# Substitutions in an antibody Fv modelled against a Camelimonas DUF3253 protein

The target was a DUF3253 domain-containing protein from Camelimonas, possibly just one domain of it: MQRRRGVGVHLGLEEAARALLRAAGEGELVDPAVIARAVGGEKPEGWGPLMQPLRLALVKLAHDGSVIIYRKGTPADPDTFRGLYKVGRGPNFDVWEI

The starting binder was an antibody Fv with a heavy and a light variable domain: VH: EVQLQQSGPGLVKPSQTLSLTCAISGDSITNRAYVWNWIRQSPSRGLEWLGRTLYRDRWINDYAVSVKSRITINPDTSKNQFSLQLNSVTPEDTAVYYCARERVTKGEDGRALTVDVWGQGTMVTVSS VL: QAVVTQPASVSGSPGQSITISCTGTSSYVRLNKGVSWYQQHPGKAPKLIIYEVSKRPSGISYRFSGSKSGNTASLTISGLQAEDEANYYCSSGRYRGSFGGGTKVTVL

Co-folded model of the target and the binder:
Amino acid sequence: MQRRRGVGVHLGLEEAARALLRAAGEGELVDPAVIARAVGGEKPEGWGPLMQPLRLALVKLAHDGSVIIYRKGTPADPDTFRGLYKVGRGPNFDVWEI
Amino acid sequence: EVQLQQSGPGLVKPSQTLSLTCAISGDSITNRAYVWNWIRQSPSRGLEWLGRTLYRDRWINDYAVSVKSRITINPDTSKNQFSLQLNSVTPEDTAVYYCARERVTKGEDGRALTVDVWGQGTMVTVSS
Amino acid sequence: QAVVTQPASVSGSPGQSITISCTGTSSYVRLNKGVSWYQQHPGKAPKLIIYEVSKRPSGISYRFSGSKSGNTASLTISGLQAEDEANYYCSSGRYRGSFGGGTKVTVL
């Protein structure tokens, strides 16, 4: 996994999230650590620091319906959830590409 | 001005297929700024979204869970229209059916969908 | 699977102001800045009256105004008139099929 110079880690996280959600298929949930590893590599020092920026990116995507954040298989409020979570496609996953 | 003109029979027998068409004038069905919907309304359920079709380098269809097993929405670019087919209808499918255009907005304050054009409505009665 | 909720009815006298609420559920549904409102008179198709929370399309009276605070959007009709008697629906603008159940406005 190769990093870009400057800005790009946050933008790469959104693109990776969408790609992995697309590959998983409709109705499937994806572990955020899998997304972080797709960008930061398999070593914890590469992907671990990405977990918080990824959470922020996923919250933004949840606000426009692109994704849904799940706790224990149930949709959670993106502004208040705590603990382990997964992410799935939201109803507007494909809508915003104009 | 954009207009949505609906057509199709208003009476359908139980177990048959309800079929409606929405013709678009003043805009293209492939315009990426828009999403094309079918919505129905009855006294017991109010406004009920059924599904949509939209173009994003491919046609994307999206259906309400309640009708997903019975519904098909087909865009037709050559005629600039889109259709609704609802299979195996029952009297509970009696409603006024609307086609509707949603405008996609991407602004600094976020993204949104707004239904800005409605067809005239078609009363469909499902009865023997 | 309700995404937004509205009161079933609201009434007011001519000349008064009324407010209709539209609230996203507190579980995972939040209203965004894409909330829209629709007016529907009997026998007619719905008509867009407010979009993006507070904006009016051309031709809509400034007596209609919209706002949002937290997870609740509001439609306010000032100077209530008999012609305002209709059903009013909100939509969240972020979820497909997110119409509220509608609010019947009665002018007394």

The site centred on the target's C-terminal stretch: Pro91 and Asn92 in a loop, Asp94, Val95 and Trp96 in a helix, and Glu97 and Ile98 at the tip. The heavy chain covered most of this acidic, partly hydrophobic surface. The light chain reached Pro91 and Asn92, the helix end around His63 and Asp64, and a loop running from Pro75 to Asp79.

All structures and binding effects described here came from computation, not from measurement. Numbering is sequential along each chain and follows no antibody scheme. Binder residues are labelled heavy or light, and unlabelled residues belong to the target. Each variant was built on, and compared with, the working design, meaning the top-ranked sequence at that point.

## Heavy L54F

The modelled interface deteriorated sharply with heavy L54F. In CDR-H2, heavy Leu54 had rested against Val95, a simple contact between aliphatic side chains. With phenylalanine there, the complex could not be modelled reliably. A larger, rigid ring may not fit where leucine did, but that is an inference with no dependable structure behind it.

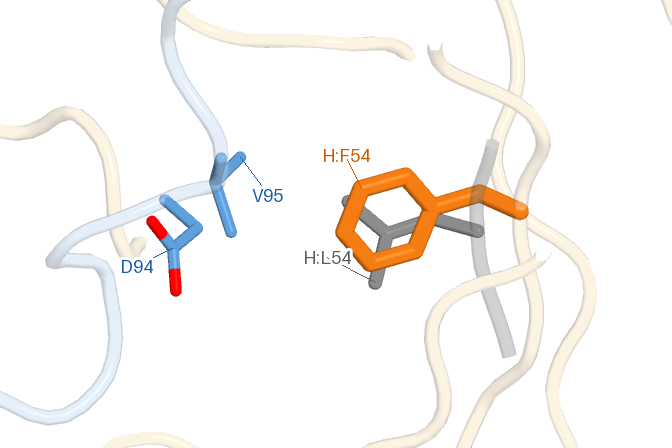
Heavy L54F laid onto the earlier design's pose near Asp94 and Val95, with the old side chain gray, the new one orange and target residues blue. Here and below, any dashes link polar atoms that lie close in one sampled model; the discussion ignores those that don't recur across predictions.

## Heavy R32E

Heavy R32E had a strongly negative predicted effect. Heavy Arg32, in CDR-H1, had hydrogen-bonded to the backbone of Glu97 and leaned on Ile98, whereas glutamate made no lasting contact. Glutamate cannot donate that hydrogen bond, and its charge probably suited the acidic C-terminus poorly.

Light Tyr95 picked up contacts with Ala62 and Gly65. However, heavy Arg56 lost its packing against Glu97, heavy Arg58 its salt bridge to Asp94, and heavy Lys106 its hydrogen bond to the Trp96 backbone.

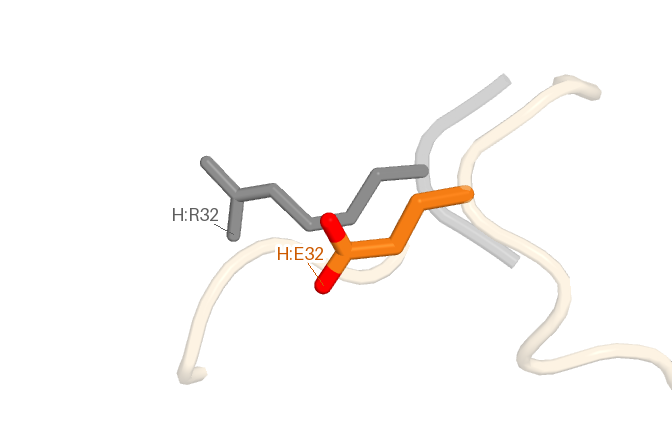
Heavy R32E, with the old binder laid onto the new pose and no target residue near enough to be drawn.

## Heavy R56N

Heavy R56N was predicted to diminish binding severely. From CDR-H2, heavy Arg56 had hydrogen-bonded to the backbone of Val95 and Glu97 while lying against Glu97. The asparagine variant gave no trustworthy binding geometry. Asparagine can donate hydrogen bonds too, but it is short and neutral, and likely could not span this stretch as arginine did.

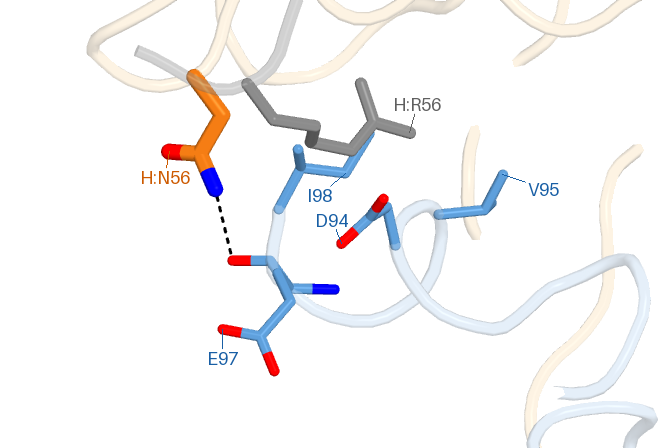
Heavy R56N beside Asp94, Val95, Glu97 and Ile98.

## Light R94N

With light R94N, the modelled interface improved. Light Arg94, in CDR-L3, had hydrogen-bonded to the backbone of Ala62 and His63 and pressed against His63 and Asp64. Asparagine kept the His63 bond, as well as the bond from its own backbone to Asn92, and gave up the rest.

The shorter contact list does not explain the gain. Possibly a compact polar side chain sat more easily at this helix end than a long, flexible one. Light R94N was carried forward into the working design.

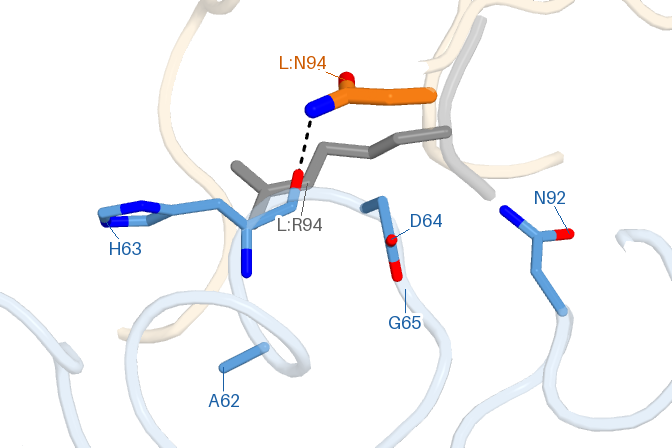
Light R94N with Ala62, His63, Asp64, Gly65 and Asn92.

## Heavy R56L

The predicted effect of heavy R56L was strongly negative. In the updated working design, heavy Arg56 hydrogen-bonded to the backbone of Asp94, Val95 and Glu97 and lay across Val95 and Glu97. Leucine, like asparagine earlier, left the binder without a reliable placement. Since neither a polar nor a hydrophobic replacement served, the position probably depended on arginine's combination of reach, charge and hydrogen-bond donors.

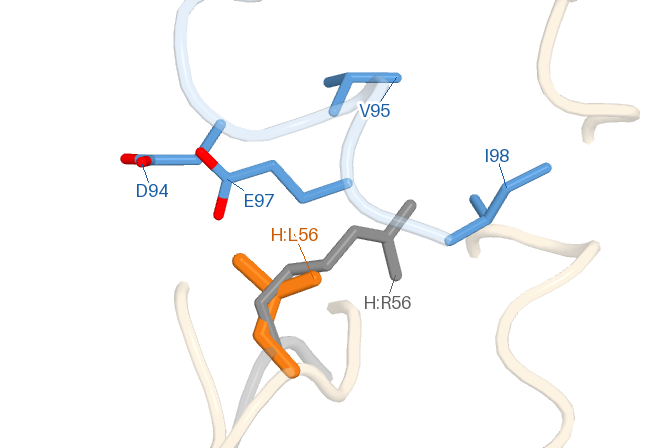
Heavy R56L laid onto the earlier design's pose near Asp94, Val95, Glu97 and Ile98.

## Heavy R52Y

Heavy R52Y caused a large deterioration in the modelled interface. Heavy Arg52, also in CDR-H2, had hydrogen-bonded to Asn92 and the Pro91 backbone. Tyrosine traded those bonds for contact with Val95.

Nearby, heavy Arg56 and heavy Arg58 lost their polar links to Asp94, and heavy Lys106 no longer lay against Trp96. A new salt bridge between heavy Lys68 and Glu26 did not make up for this. The original hydrogen bonds may have helped hold the neighbouring contacts in register.

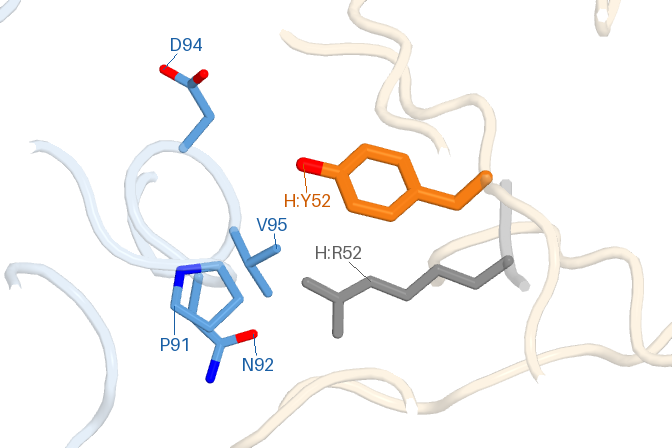
Heavy R52Y among Pro91, Asn92, Asp94 and Val95.

## Heavy R111S

Predicted binding was essentially unchanged by heavy R111S. Heavy Arg111, in CDR-H3, had formed salt bridges with Glu14 and Asp64 and touched Trp96. Serine retained only the Trp96 contact. The salt bridges evidently added little overall, perhaps because pairing charges at a protein surface often barely repays the cost of removing their water. The working design kept arginine.

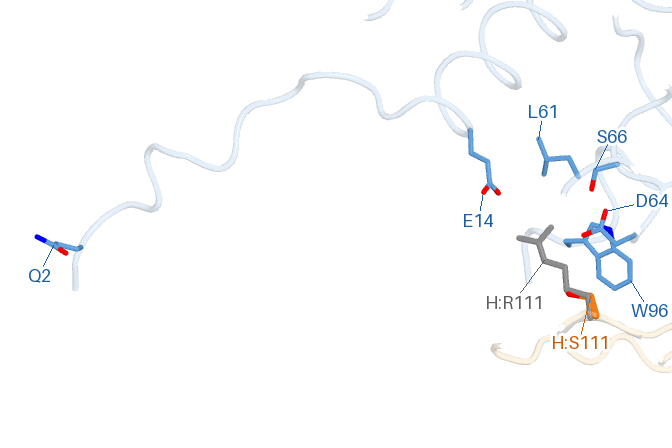
Heavy R111S with Gln2, Glu14, Leu61, Asp64, Ser66 and Trp96.

## Heavy R52I

A large drop in predicted binding followed heavy R52I. Isoleucine has no side-chain donor to replace the bonds from heavy Arg52 to Pro91 and Asn92, and it found no consistent contact of its own. Light Arg96 exchanged its Pro91 contact for a hydrogen bond to Asn92, while light Arg30 stopped resting against Asp79. As with tyrosine, hydrophobic bulk seemed a poor stand-in for a long polar side chain.

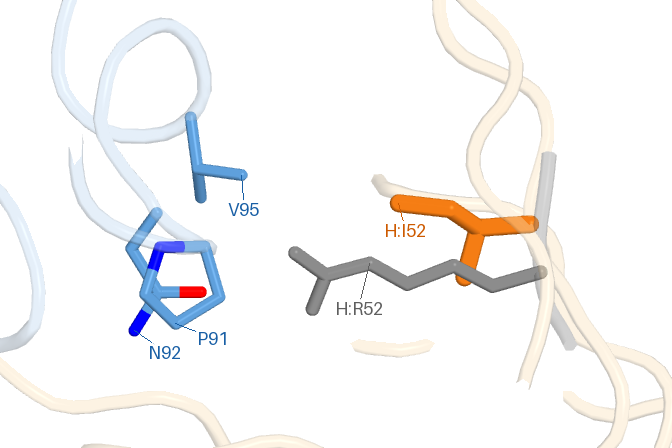
Heavy R52I near Pro91, Asn92 and Val95.

## Light R96W

Light R96W left the modelled interface about as favorable as before. Light Arg96, in CDR-L3, had lain against Pro91. Aromatic rings often stack well with proline, but this tryptophan did not settle against the target. The neutral result suggested that the Pro91 contact at this position was dispensable. The substitution was not retained.

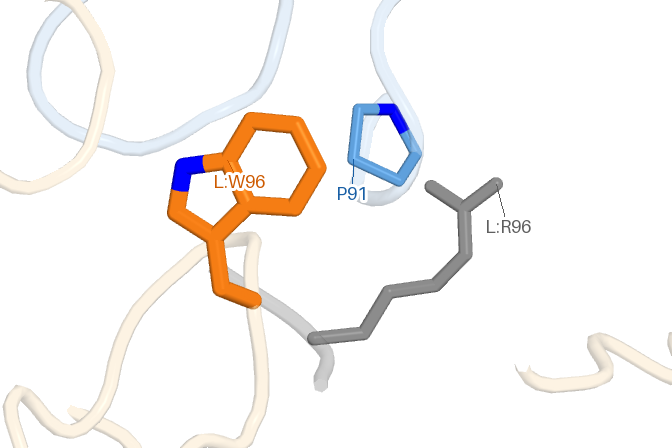
Light R96W and Pro91.

## Light Y28M

The predicted effect of light Y28M was neutral. In CDR-L1, light Tyr28 had touched Ile68 and Pro75, and the more flexible methionine held neither contact. This outlying hydrophobic patch apparently contributed little. Tyrosine stayed in the working design.

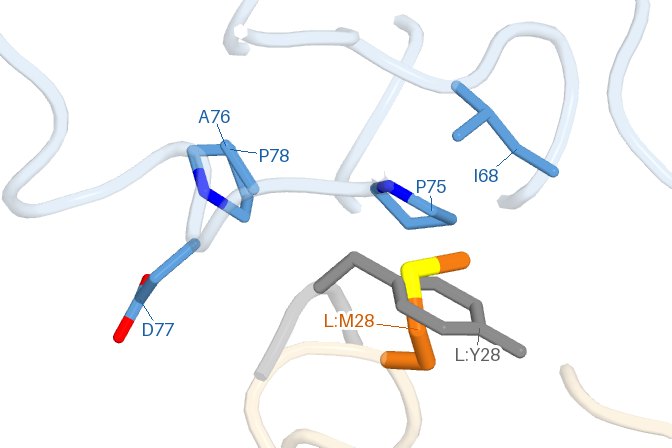
Light Y28M with Ile68, Pro75, Ala76, Asp77 and Pro78.

## Light R96K

Light R96K was predicted to diminish binding. Lysine preserved both the positive charge and the Pro91 contact of light Arg96, so the losses lay elsewhere. Heavy Arg56 lost its hydrogen bond to the Asp94 backbone, heavy Val104 its contact with Val95, and heavy Lys106 its bond to the Trp96 backbone.

The local contacts do not explain why lysine was costly when tryptophan was tolerated. A conservative substitution was no guarantee that the rest of the modelled interface would hold.

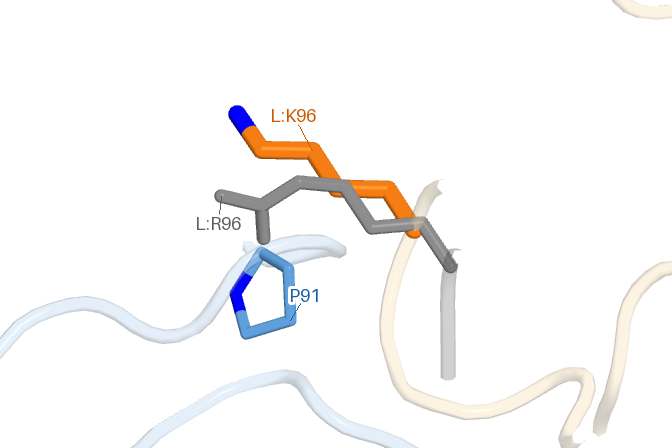
Light R96K and Pro91.

## Heavy R52S

Under heavy R52S, the modelled interface deteriorated drastically. The bonds from heavy Arg52 to Pro91 and Asn92 gave way to a complex too uncertain to interpret. Serine is polar but was probably far too short to reach that loop. Aromatic, aliphatic and small polar replacements had all fared badly, which pointed to a need for arginine's long reach and hydrogen bonding.

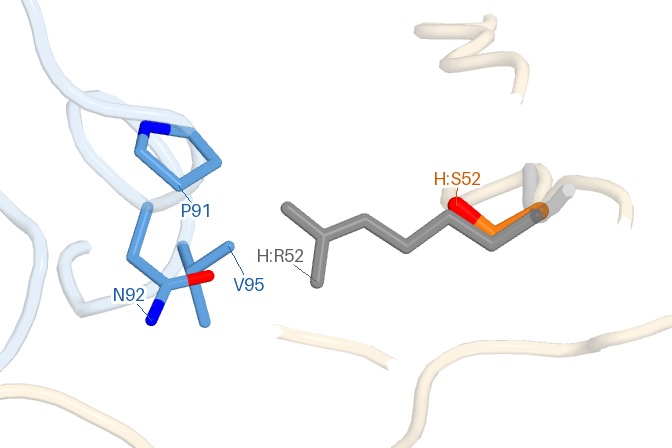
Heavy R52S laid onto the earlier design's pose near Pro91, Asn92 and Val95.

## Light L31Y

Light L31Y was predicted to boost binding. Light Leu31, in CDR-L1, had made no persistent contact, whereas tyrosine reached His63. Its longer, flat side chain plausibly offered a good surface for the histidine ring.

The loop's other contacts changed too. Light Ser27 gained a hydrogen bond to Asp79, light Tyr28 left Pro75, and light Arg30 lost its salt bridge to Asp77 and its contact with Asp79. The gain may therefore reflect this rearrangement as well as the new contact. Light L31Y joined light R94N in the working design.

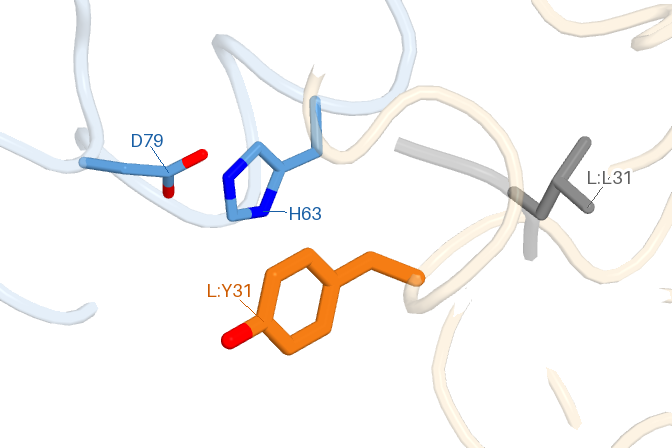
Light L31Y near His63 and Asp79, with the old binder laid onto the new pose.

## Heavy R32W

For heavy R32W, the predicted effect was negative and large. Tryptophan kept the Ile98 contact of heavy Arg32 but lost the hydrogen bond to the Glu97 backbone, and the binder shifted on the target. Heavy Arg56 no longer lay against Asp94 and Glu97, and heavy Val104 left Val95, although light Asn94 regained a bond to the His63 backbone.

Glutamate and tryptophan both removed the Glu97 bond and the positive charge. Those features likely mattered here, since touching Ile98 was not enough.

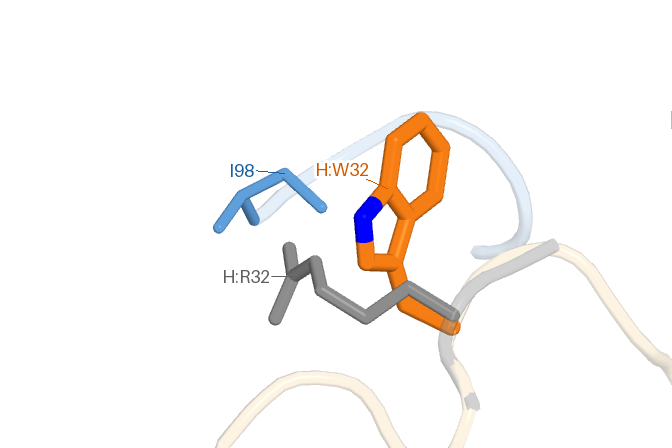
Heavy R32W near Ile98, with the old binder laid onto the new pose.

## Heavy V104A

The modelled interface deteriorated with heavy V104A. From CDR-H3, heavy Val104 had nestled against Val95, Trp96 and Ile98, while alanine reached only Trp96. The binder moved, and heavy Arg56 lost its Asp94 packing and its bond to the Glu97 backbone.

Light Tyr28 and light Arg30 regained contacts with the Pro75 to Asp79 loop, and heavy Arg58 moved away from the like-charged Arg89, but these changes did not compensate. Valine's branched side chain probably filled a hydrophobic space that alanine left open.

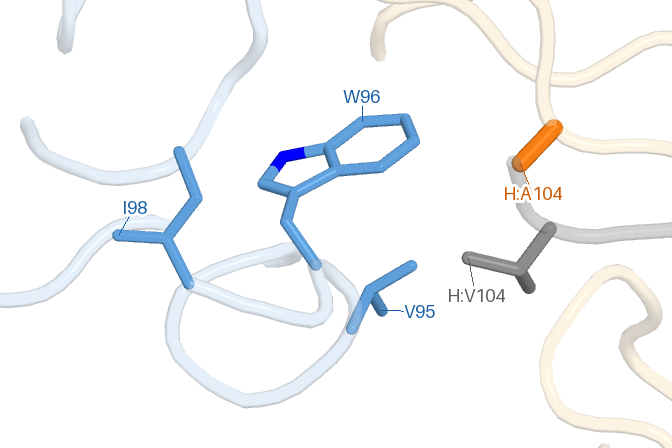
Heavy V104A with Val95, Trp96 and Ile98.

## The resulting design

The best design overall carried light R94N + L31Y with an unchanged heavy chain: VH: EVQLQQSGPGLVKPSQTLSLTCAISGDSITNRAYVWNWIRQSPSRGLEWLGRTLYRDRWINDYAVSVKSRITINPDTSKNQFSLQLNSVTPEDTAVYYCARERVTKGEDGRALTVDVWGQGTMVTVSS VL: QAVVTQPASVSGSPGQSITISCTGTSSYVRYNKGVSWYQQHPGKAPKLIIYEVSKRPSGISYRFSGSKSGNTASLTISGLQAEDEANYYCSSGNYRGSFGGGTKVTVL

Its predicted binding was far better than that of the starting Fv, though the modelled interface was only moderately certain.

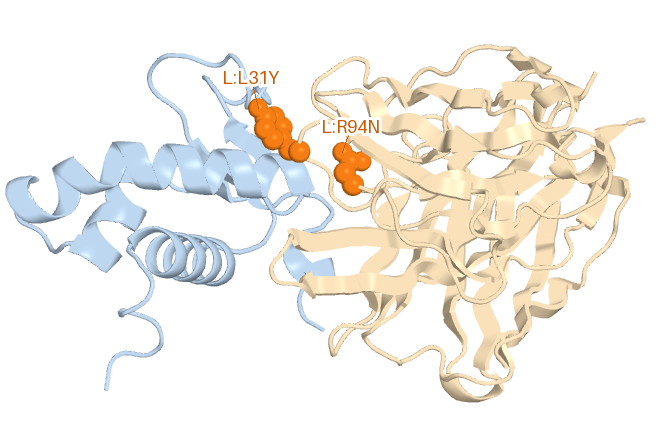
The whole final complex, with the target pale blue, the binder pale orange and side chains that differ from the start shown as orange spheres.

## What this target wants from a binder

The predictions favored a firm heavy-chain hold on Pro91 through Ile98, built on arginines that hydrogen-bonded largely to backbone. Heavy Arg52 served Pro91 and Asn92, heavy Arg56 spanned Asp94 to Glu97, and heavy Arg32 held Glu97. Every replacement tried at these positions was predicted to be very costly.

Around Val95, Trp96 and Ile98, the models preferred medium-sized aliphatic side chains, namely leucine at heavy 54 and valine at heavy 104. Heavy Arg58, Ile60, Lys106 and Leu113 also touched the C-terminal stretch, but their importance was not tested.

The predicted gains came from the light chain near His63, with a compact polar asparagine at light 94 and an aromatic tyrosine at light 31. The salt bridges of heavy Arg111 and the packing of light Tyr28 and light Arg96 appeared optional. The predictions argued against shortening, neutralizing or reversing the charge of the anchoring arginines, and against phenylalanine at heavy 54, alanine at heavy 104 and lysine at light 96.